Engineer: The surface this nanobody covers spans helices, loops and a strand of a polymerase nucleotidyl transferase domain-containing protein.

The target sequence is: MSTVRVTYFDKEAVHRALQEYVHALVERHPELEEVVLFGSLVTGTPVPGSDVDLLLILRESDRPFLERIARFLPSRFPVDVDVFPYTRAEIERMTADRNWLVCSALRTGRTLFRRSA

The starting nanobody is: ELQLVESGGGLVQAGGSLTVSCAASGDISNIIFMGWSRQAPGKERELVAEINFFGTTNYADTVKGRFTISRDNAKNTLYLQMNSLKPEDTAMYYCAAETLSSIDILEKHWGQGTQVTVSG

This is the structural model for those sequences.
């Protein structure tokens, strides 16, 4: 048996990593207006996939979506994390198109950061 | 373990003000959200206000502009300042905290509640 599944959740490390990561994003990216935590962590439904899901709401961006992911994704994080960096215009269009991911994140998500005007 | 103890409830006249407090002790390092919910007789418990570990706040529409949530990190104490109180604000007010407990869930912890009664 080459696989040892170690279910280890260092809640203090995750808490610290999340706090540090969001603070760094906010400082580095003035276009970042909101950070929304969503997915299984918030809903309490254990599902396969990433452990931390973050909707990153940008005022605007002149970069393609995949390039934005590379800029926002952390280099190290103690659990699986996914980031979804969309502009407000994209979120408006995706909501009108009934995009499942964006609609779910907006309906059930919990705001971690909101930039004051 | 995390313990939450509310205080500051009481009887107040309509139009008056009151502050309720929630002292957090024990395993407080993993708190992501803290907040106040209230439950009036015959009604479901509803969220009133919450604050997260970044200081971002959210309020129920029914209390916006009248209530202010804040936290004193040095004392690990959560406050709810309630101004312009109405009889409709009469309820048991519960402090809550949500912590990381496992990879898939935020664990919710409740205090015992403190009664706020608004007369007139």
């Amino acid at each position: 048996m080459s696989t040892v599944r170690v279910t280890y959740f260092d809640k203090e490390a995750v808490h610290r990593a999340l706090q540090e990561y969001v603070h760094a994003l906010v400082e580095r990216h003035p276009e970042l207006e909101e950070v929304v935590l969503f997915g299984s962590l918030v809903t309490g439904t254990p599902v396969p996939g990433s452990d931390v899901d973050l909707l990153l709401i940008l005022r605007e961006s002149d970069r393609p979506f995949l390039e934005r992911i590379a800029r926002f994704l952390p280099s190290r994080f103690p659990v699986d994390v996914d980031v979804f960096p969309y502009t407000r215009a994209e979120i408006e269009r995706m909501t009108a198109d009934r995009n499942w991911l964006v609609c779910s994140a907006l309906r059930t998500g919990r705001t971690l950061f909101r930039r004051s005007a | 373990e995390l313990q939450l103890v509310e205080s500051g409830g009481g009887l107040v006249q309509a139009g008056g003000s009151l502050t309720v407090s929630c002292a957090a002790s024990g395993d407080i390092s993993n708190i992501i959200f803290m907040g106040w919910s209230r439950q009036a007789p015959g009604k479901e418990r509803e969220l009133v206000a919450e604050i997260n570990f970044f200081g971002t706040t959210n309020y129920a529409d029914t209390v916006k502009g009248r209530f202010t949530i804040s936290r004193d990190n040095a004392k690990n104490t959560l406050y709810l300042q309630m101004n312009s109180l109405k009889p409709e604000d009469t309820a048991m007010y519960y402090c809550a905290a949500e912590t990381l407990s496992s990879i898939d869930i935020l664990e919710k912890h409740w205090g015992q509640g403190t009664q706020v009664t608004v007369s007139g």

Analyst: Every structure and outcome here is computed, with no experiment behind it. Numbering runs sequentially along each chain, without an antibody scheme.

Engineer: The first round is N30D/D104F/I105V. Binder Asn30 touches target Lys11 and Glu12, while in CDR3, Asp104 meets target Pro46 and Ile105 meets target Gly44. What happens?

Analyst: Computed binding goes up, making this the baseline. Asp30 takes over binder Asp27's salt bridge to Lys11, and Val105 stays against Gly44. Phe104 settles among target Phe9, Val14, Leu41, Asp51, Val52 and Val79. Covering that largely hydrophobic patch may help, though no swap is isolated.

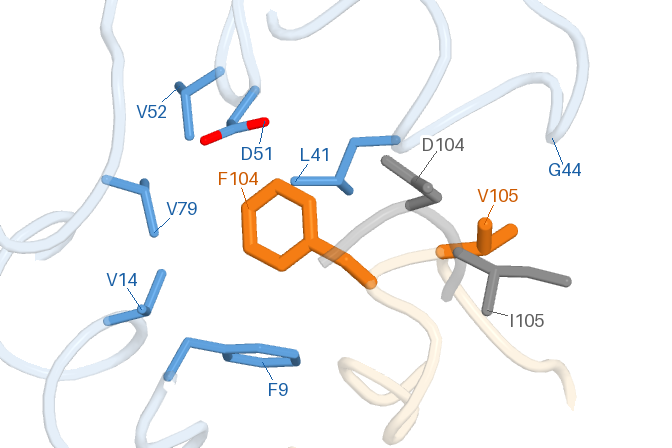
D104F/I105V beside target Phe9, Val14, Leu41, Gly44 and Val79, with old side chains gray, new ones orange and target residues blue. These views use one predicted model apiece and draw its polar contacts as dashes; a bond that most other predictions lack is treated as absent in the text.

Engineer: How about D30A/F104G, removing that salt bridge and that ring?

Analyst: It is a better predicted binder and becomes the baseline. Ala30 rests against target Lys11, and Gly104 only grazes the target. Binder Asp27 regains its salt bridge, despite nearing target Glu12's like charge, and binder Leu100 regains target His15. These recoveries may outweigh the lost packing.

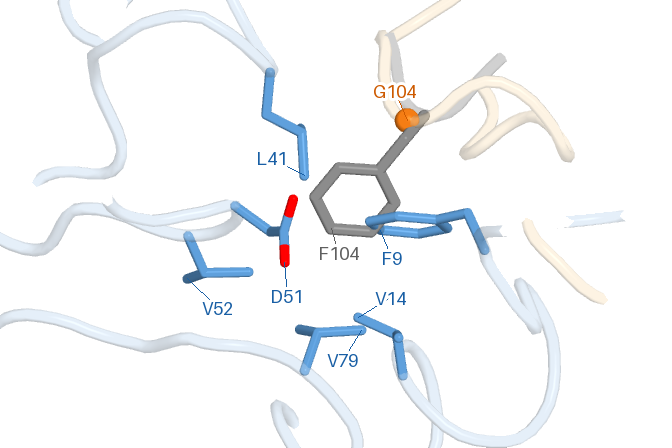
F104G beside target Phe9, Val14, Leu41 and Val79.

Engineer: In CDR3, Ser102 just brushes target Phe9 and Lys11. What does S102D do?

Analyst: Computed binding goes down, so serine stays. Asp102 brushes the same residues without forming a salt bridge, and the contacts don't explain the drop.

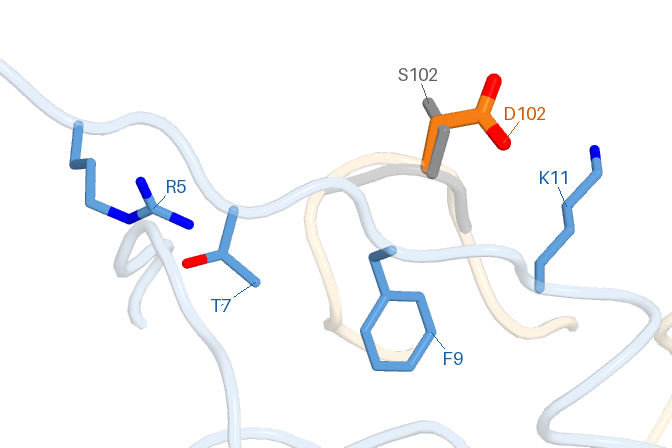
S102D near target Arg5, Thr7, Phe9 and Lys11.

Engineer: Next is F33Y/T57N/I103F. Binder Phe33 lies against target Arg110 and Leu112, binder Thr57's backbone hydrogen-bonds to target Arg114, and binder Ile103 has no consistent partner.

Analyst: This is a far poorer predicted binder, and the baseline holds. It has no reliable placement on the target, so I can't apportion blame.

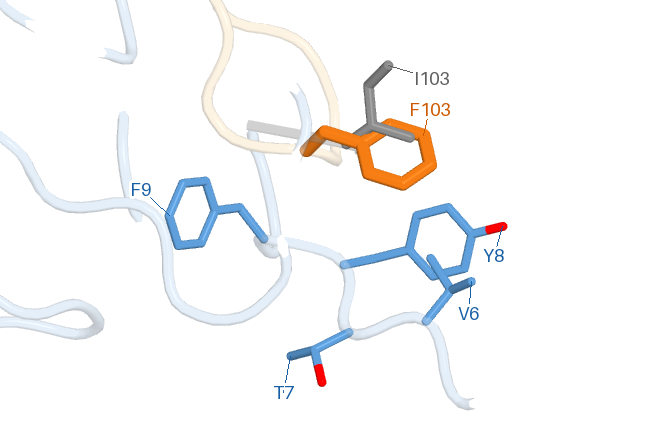
I103F near target Val6, Thr7, Tyr8 and Phe9.

Engineer: And S102I, at the serine skimming target Phe9 and Lys11?

Analyst: Computed binding is about level, so the swap isn't kept. Ile102 makes a backbone-to-backbone hydrogen bond with Phe9, a kind of bond that involves neither side chain.

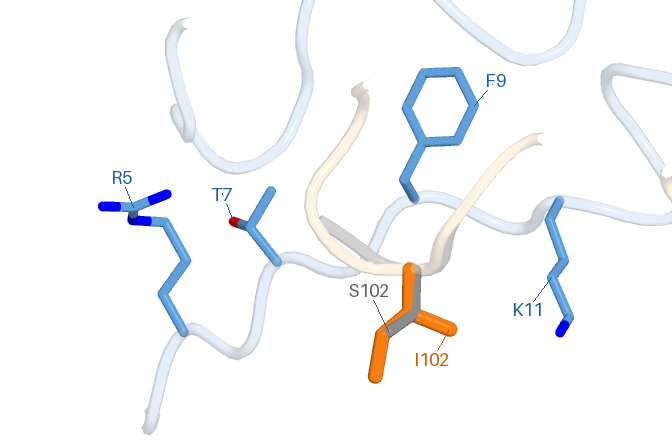
S102I near target Arg5, Thr7, Phe9 and Lys11.

Engineer: Binder Gly104 hardly reaches target Phe9, Ser40 and Leu41. What comes of G104L?

Analyst: Computed binding goes up, and leucine joins the baseline. Leu104 nestles against target Phe9, Val14, Asp51 and Val79. Binder Ile103 gains target Tyr8, while binder Leu100 loses target Phe9 and Lys11. Leucine probably buries nonpolar surface that glycine leaves open.

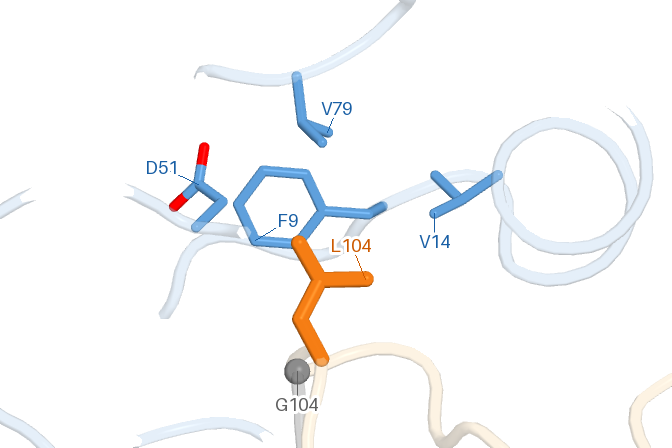
G104L beside target Phe9, Val14, Asp51 and Val79.

Engineer: In CDR1, Ser29 hydrogen-bonds to target Glu12, and Ile31's backbone to target His15. Does S29T/I31T matter?

Analyst: Predicted binding hardly moves, and the baseline stands. Both bonds persist, and Thr29 adds a backbone bond to His15. Keeping a hydroxyl at 29 and the backbone contact at 31 seems sufficient.

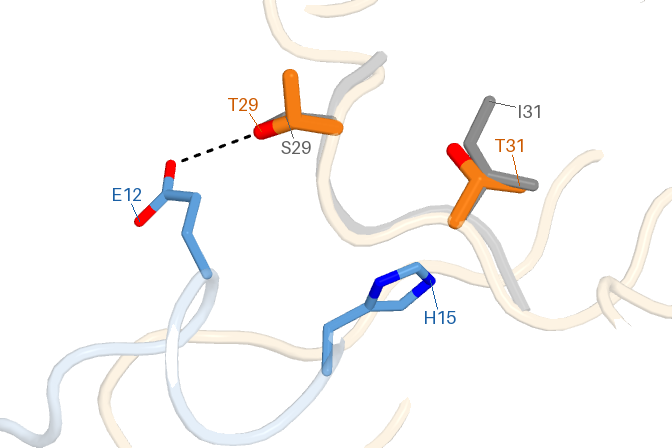
S29T/I31T beside target Glu12 and His15.

Engineer: What about I103H, where the binder's isoleucine now leans on target Tyr8?

Analyst: It is a comparable predicted binder, so isoleucine remains. His103 also leans on Tyr8, suggesting that either shape serves.

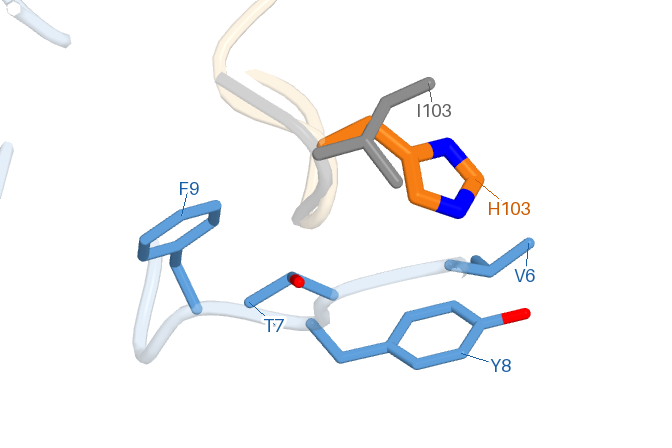
I103H near target Val6, Thr7, Tyr8 and Phe9.

Engineer: F53H changes the CDR2 ring lying on target His15, Leu18 and Gln19. How does it fare?

Analyst: Computed binding goes down sharply, and Phe53 stays. No dependable complex emerges. Histidine is smaller and more polar, so it probably can't replace phenylalanine's hydrophobic packing against this helix.

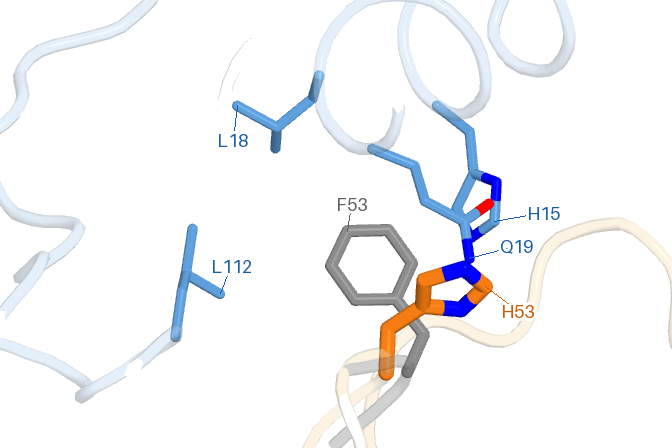
F53H laid onto the earlier design's pose, beside target His15, Leu18, Gln19 and Leu112.

Engineer: Then comes S29R/F33Y/F54D. Binder Ser29 bonds to target Glu12, binder Phe33 covers target Arg110 and Leu112, and binder Phe54 contacts target Gln19, Val22, His23 and Leu112.

Analyst: The result is a much poorer predicted binder and is dropped. Its placement is uncertain. A charge beside nonpolar Val22 and Leu112 could be costly, but F33Y also appears in an earlier steep loss, and Arg29 may contribute.

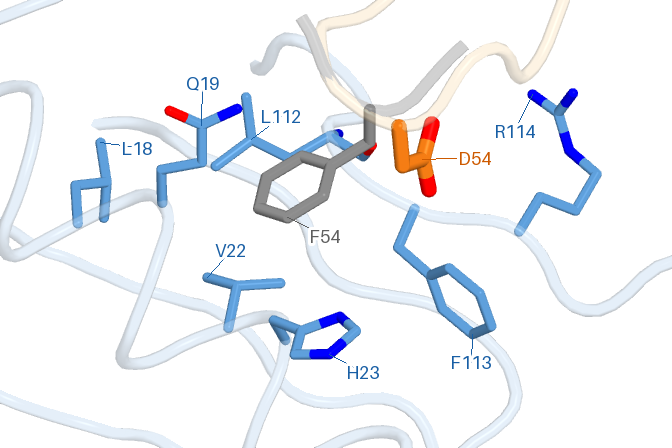
F54D laid onto the earlier design's pose, near target Gln19, Val22, His23 and Leu112.

Engineer: And E50Y/F53H/S101E? Binder Glu50 forms a salt bridge with target Arg110, binder Phe53 sits on the helix, and binder Ser101 grazes target Lys11.

Analyst: Computed binding goes down steeply, leaving the baseline intact and no trustworthy contacts to read. F53H alone produces a large loss, so this round says little about the other swaps.

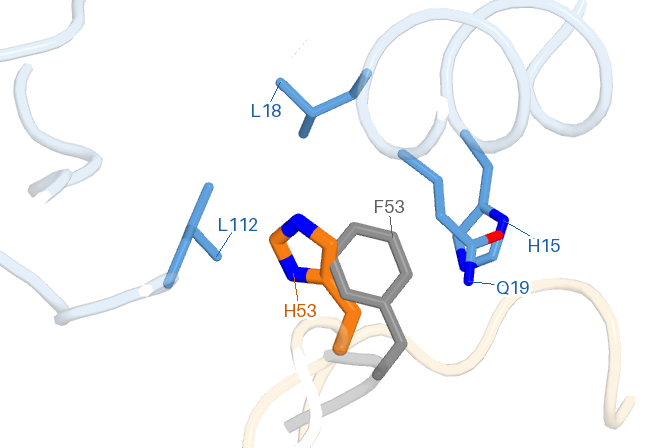
F53H overlaid on the earlier design's pose, near target His15, Leu18, Gln19 and Leu112.

Engineer: F54V shrinks the CDR2 side chain touching target Gln19, Val22, His23 and Leu112. What follows?

Analyst: A better predicted binder, which becomes the baseline. Val54 touches only Val22 and His23, so added contact doesn't explain the gain. A compact hydrophobic group may simply fit more comfortably.

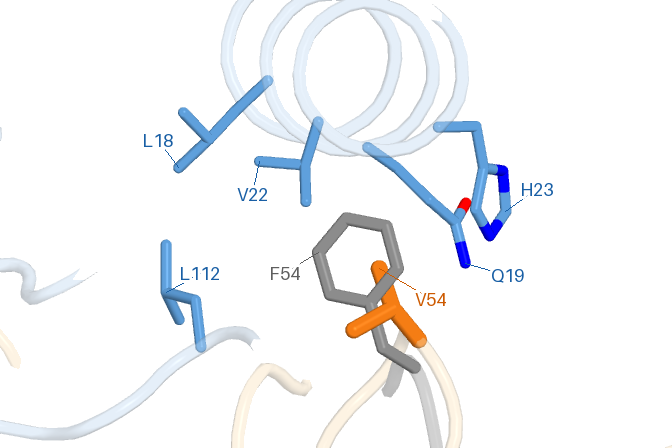
F54V beside target Leu18, Gln19, Val22, His23 and Leu112.

Engineer: Consider N52S/S102D/L104G. Binder Asn52 hydrogen-bonds to the backbone of target Thr111 and Leu112, binder Ser102 now shares a backbone bond with target Phe9, and binder Leu104 covers the hydrophobic patch.

Analyst: Computed binding goes far down, and nothing carries forward. The complex is too uncertain to interpret. Losing Leu104 plausibly contributes, since that undoes an isolated gain, but the other swaps may too.

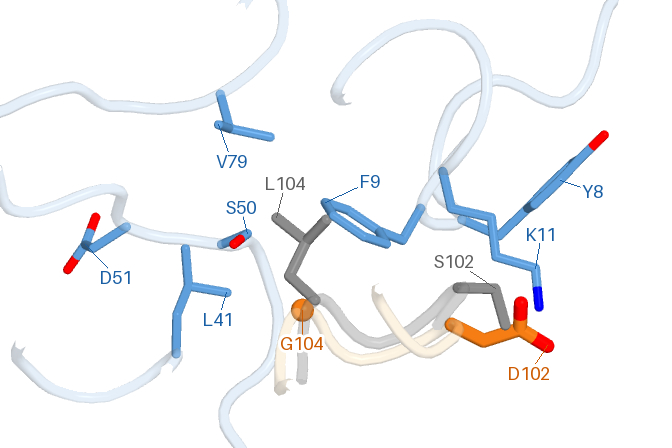
S102D/L104G near target Tyr8, Phe9, Lys11, Asp51 and Val79.

Engineer: What does S102T do at that backbone link to target Phe9?

Analyst: Predicted binding stays about the same, and the baseline keeps serine. Thr102 preserves the link and adds contact with target Lys11, to no evident benefit.

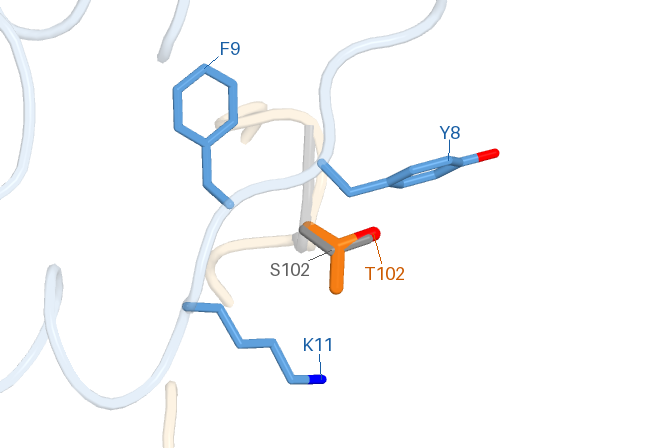
S102T beside target Tyr8, Phe9 and Lys11.

Engineer: And S102V, removing the hydroxyl at the same link?

Analyst: Computed binding is essentially unchanged, so serine stays again. Valine keeps the bond and touches target Tyr8 and Lys11. The backbone seems to do the work here.

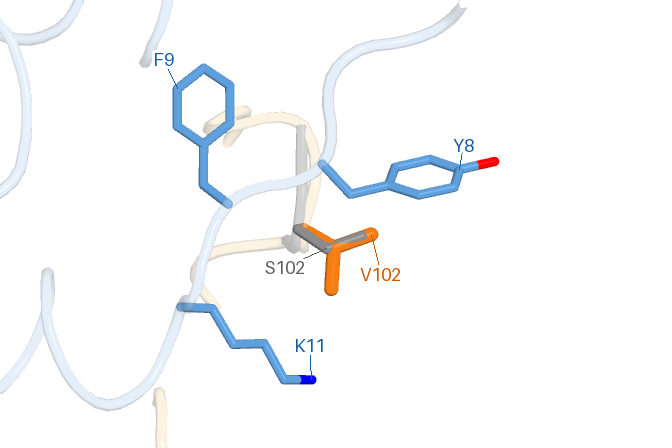
S102V beside target Tyr8, Phe9 and Lys11.

Engineer: N52T/S102D changes the asparagine bonded to target Thr111 and Leu112, and the serine bonded to target Phe9. What is the verdict?

Analyst: It is a similar predicted binder and isn't adopted. Thr52 holds Leu112 but loses Thr111, while Asp102 keeps the Phe9 bond and touches target Tyr8. Binder Phe53 and Val54 gain target Leu112 and Phe113 respectively, and binder Thr56 loses its bond to Leu112. Aspartate's earlier cost may depend on the surrounding loop, or be offset here.

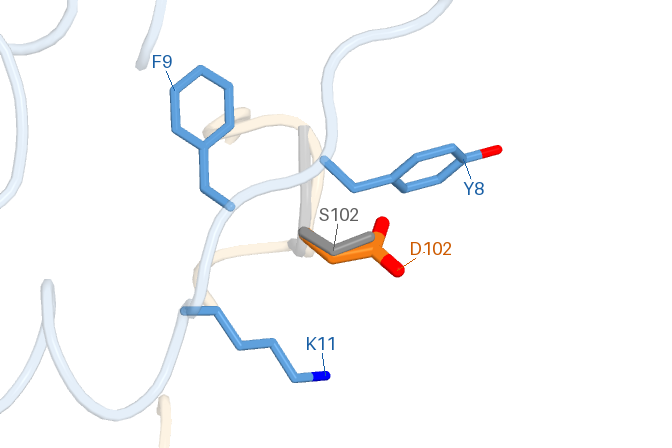
S102D beside target Tyr8, Phe9 and Lys11.

Engineer: How about F33W/V105F? Binder Phe33 rests on target Arg110 and Leu112, and binder Val105 on target Gly44.

Analyst: Computed binding goes down, so neither is kept. Trp33 retains both partners, reaches target Leu37 and hydrogen-bonds to target Thr111's backbone, while Phe105 still meets only Gly44. The contacts don't explain the loss, though extra bulk at either site might strain the fit.

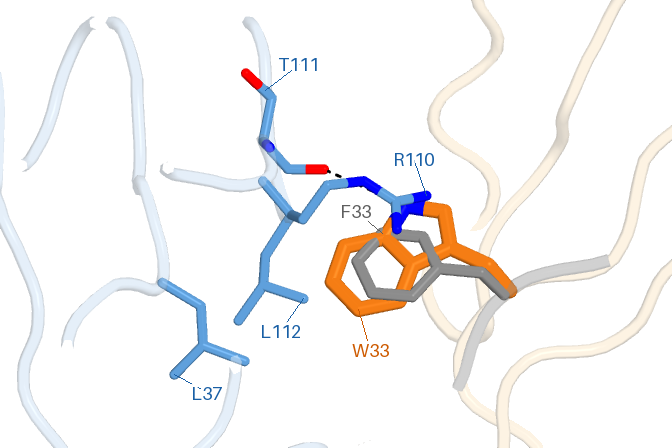
F33W beside target Leu37, Arg110, Thr111 and Leu112.

Engineer: Which design comes out best overall?

Analyst: The one carrying N30A/F54V/D104L/I105V, a far better predicted binder than the start, with a confidently modelled interface.

Its sequence is: ELQLVESGGGLVQAGGSLTVSCAASGDISAIIFMGWSRQAPGKERELVAEINFVGTTNYADTVKGRFTISRDNAKNTLYLQMNSLKPEDTAMYYCAAETLSSILVLEKHWGQGTQVTVSG

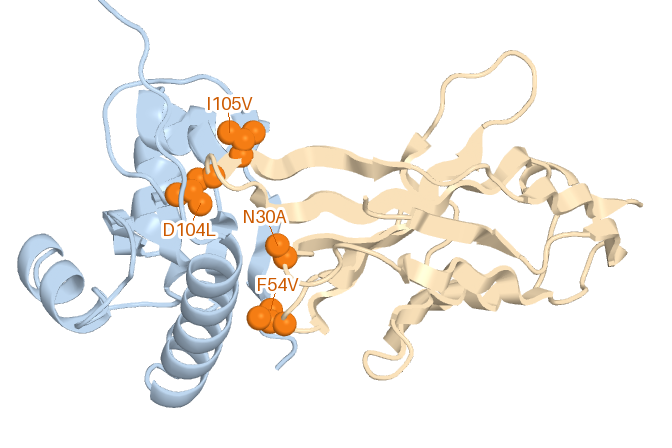
The whole final complex, with the target pale blue, the binder pale orange and the N30A/F54V/D104L/I105V side chains as orange spheres.

Engineer: So what does this target want from a binder?

Analyst: The predictions favor well-sized hydrophobic side chains at three binder positions, each supported by a single swap. These are phenylalanine at 53 against target His15, Leu18 and Gln19, compact valine at 54 against target Val22 and His23, and leucine at 104 against target Phe9, Val14 and Val79.

Polar contacts surround them, though their individual worth is untested. Binder Glu50 and Glu98 pair with target Arg110, binder Asp27 pairs with target Lys11, and binder Asn52, Thr56 and Asn58 hydrogen-bond along the target's strand. Binder positions 29, 31, 102 and 103 accept some variation without predicted gain.

The predictions argue against histidine at 53 and against trading Leu104 for glycine. They also suggest caution with aspartate at 102 and, from combined swaps only, with charge at 54 or larger side chains at 33 and 105. Extra contacts alone don't reliably raise computed binding.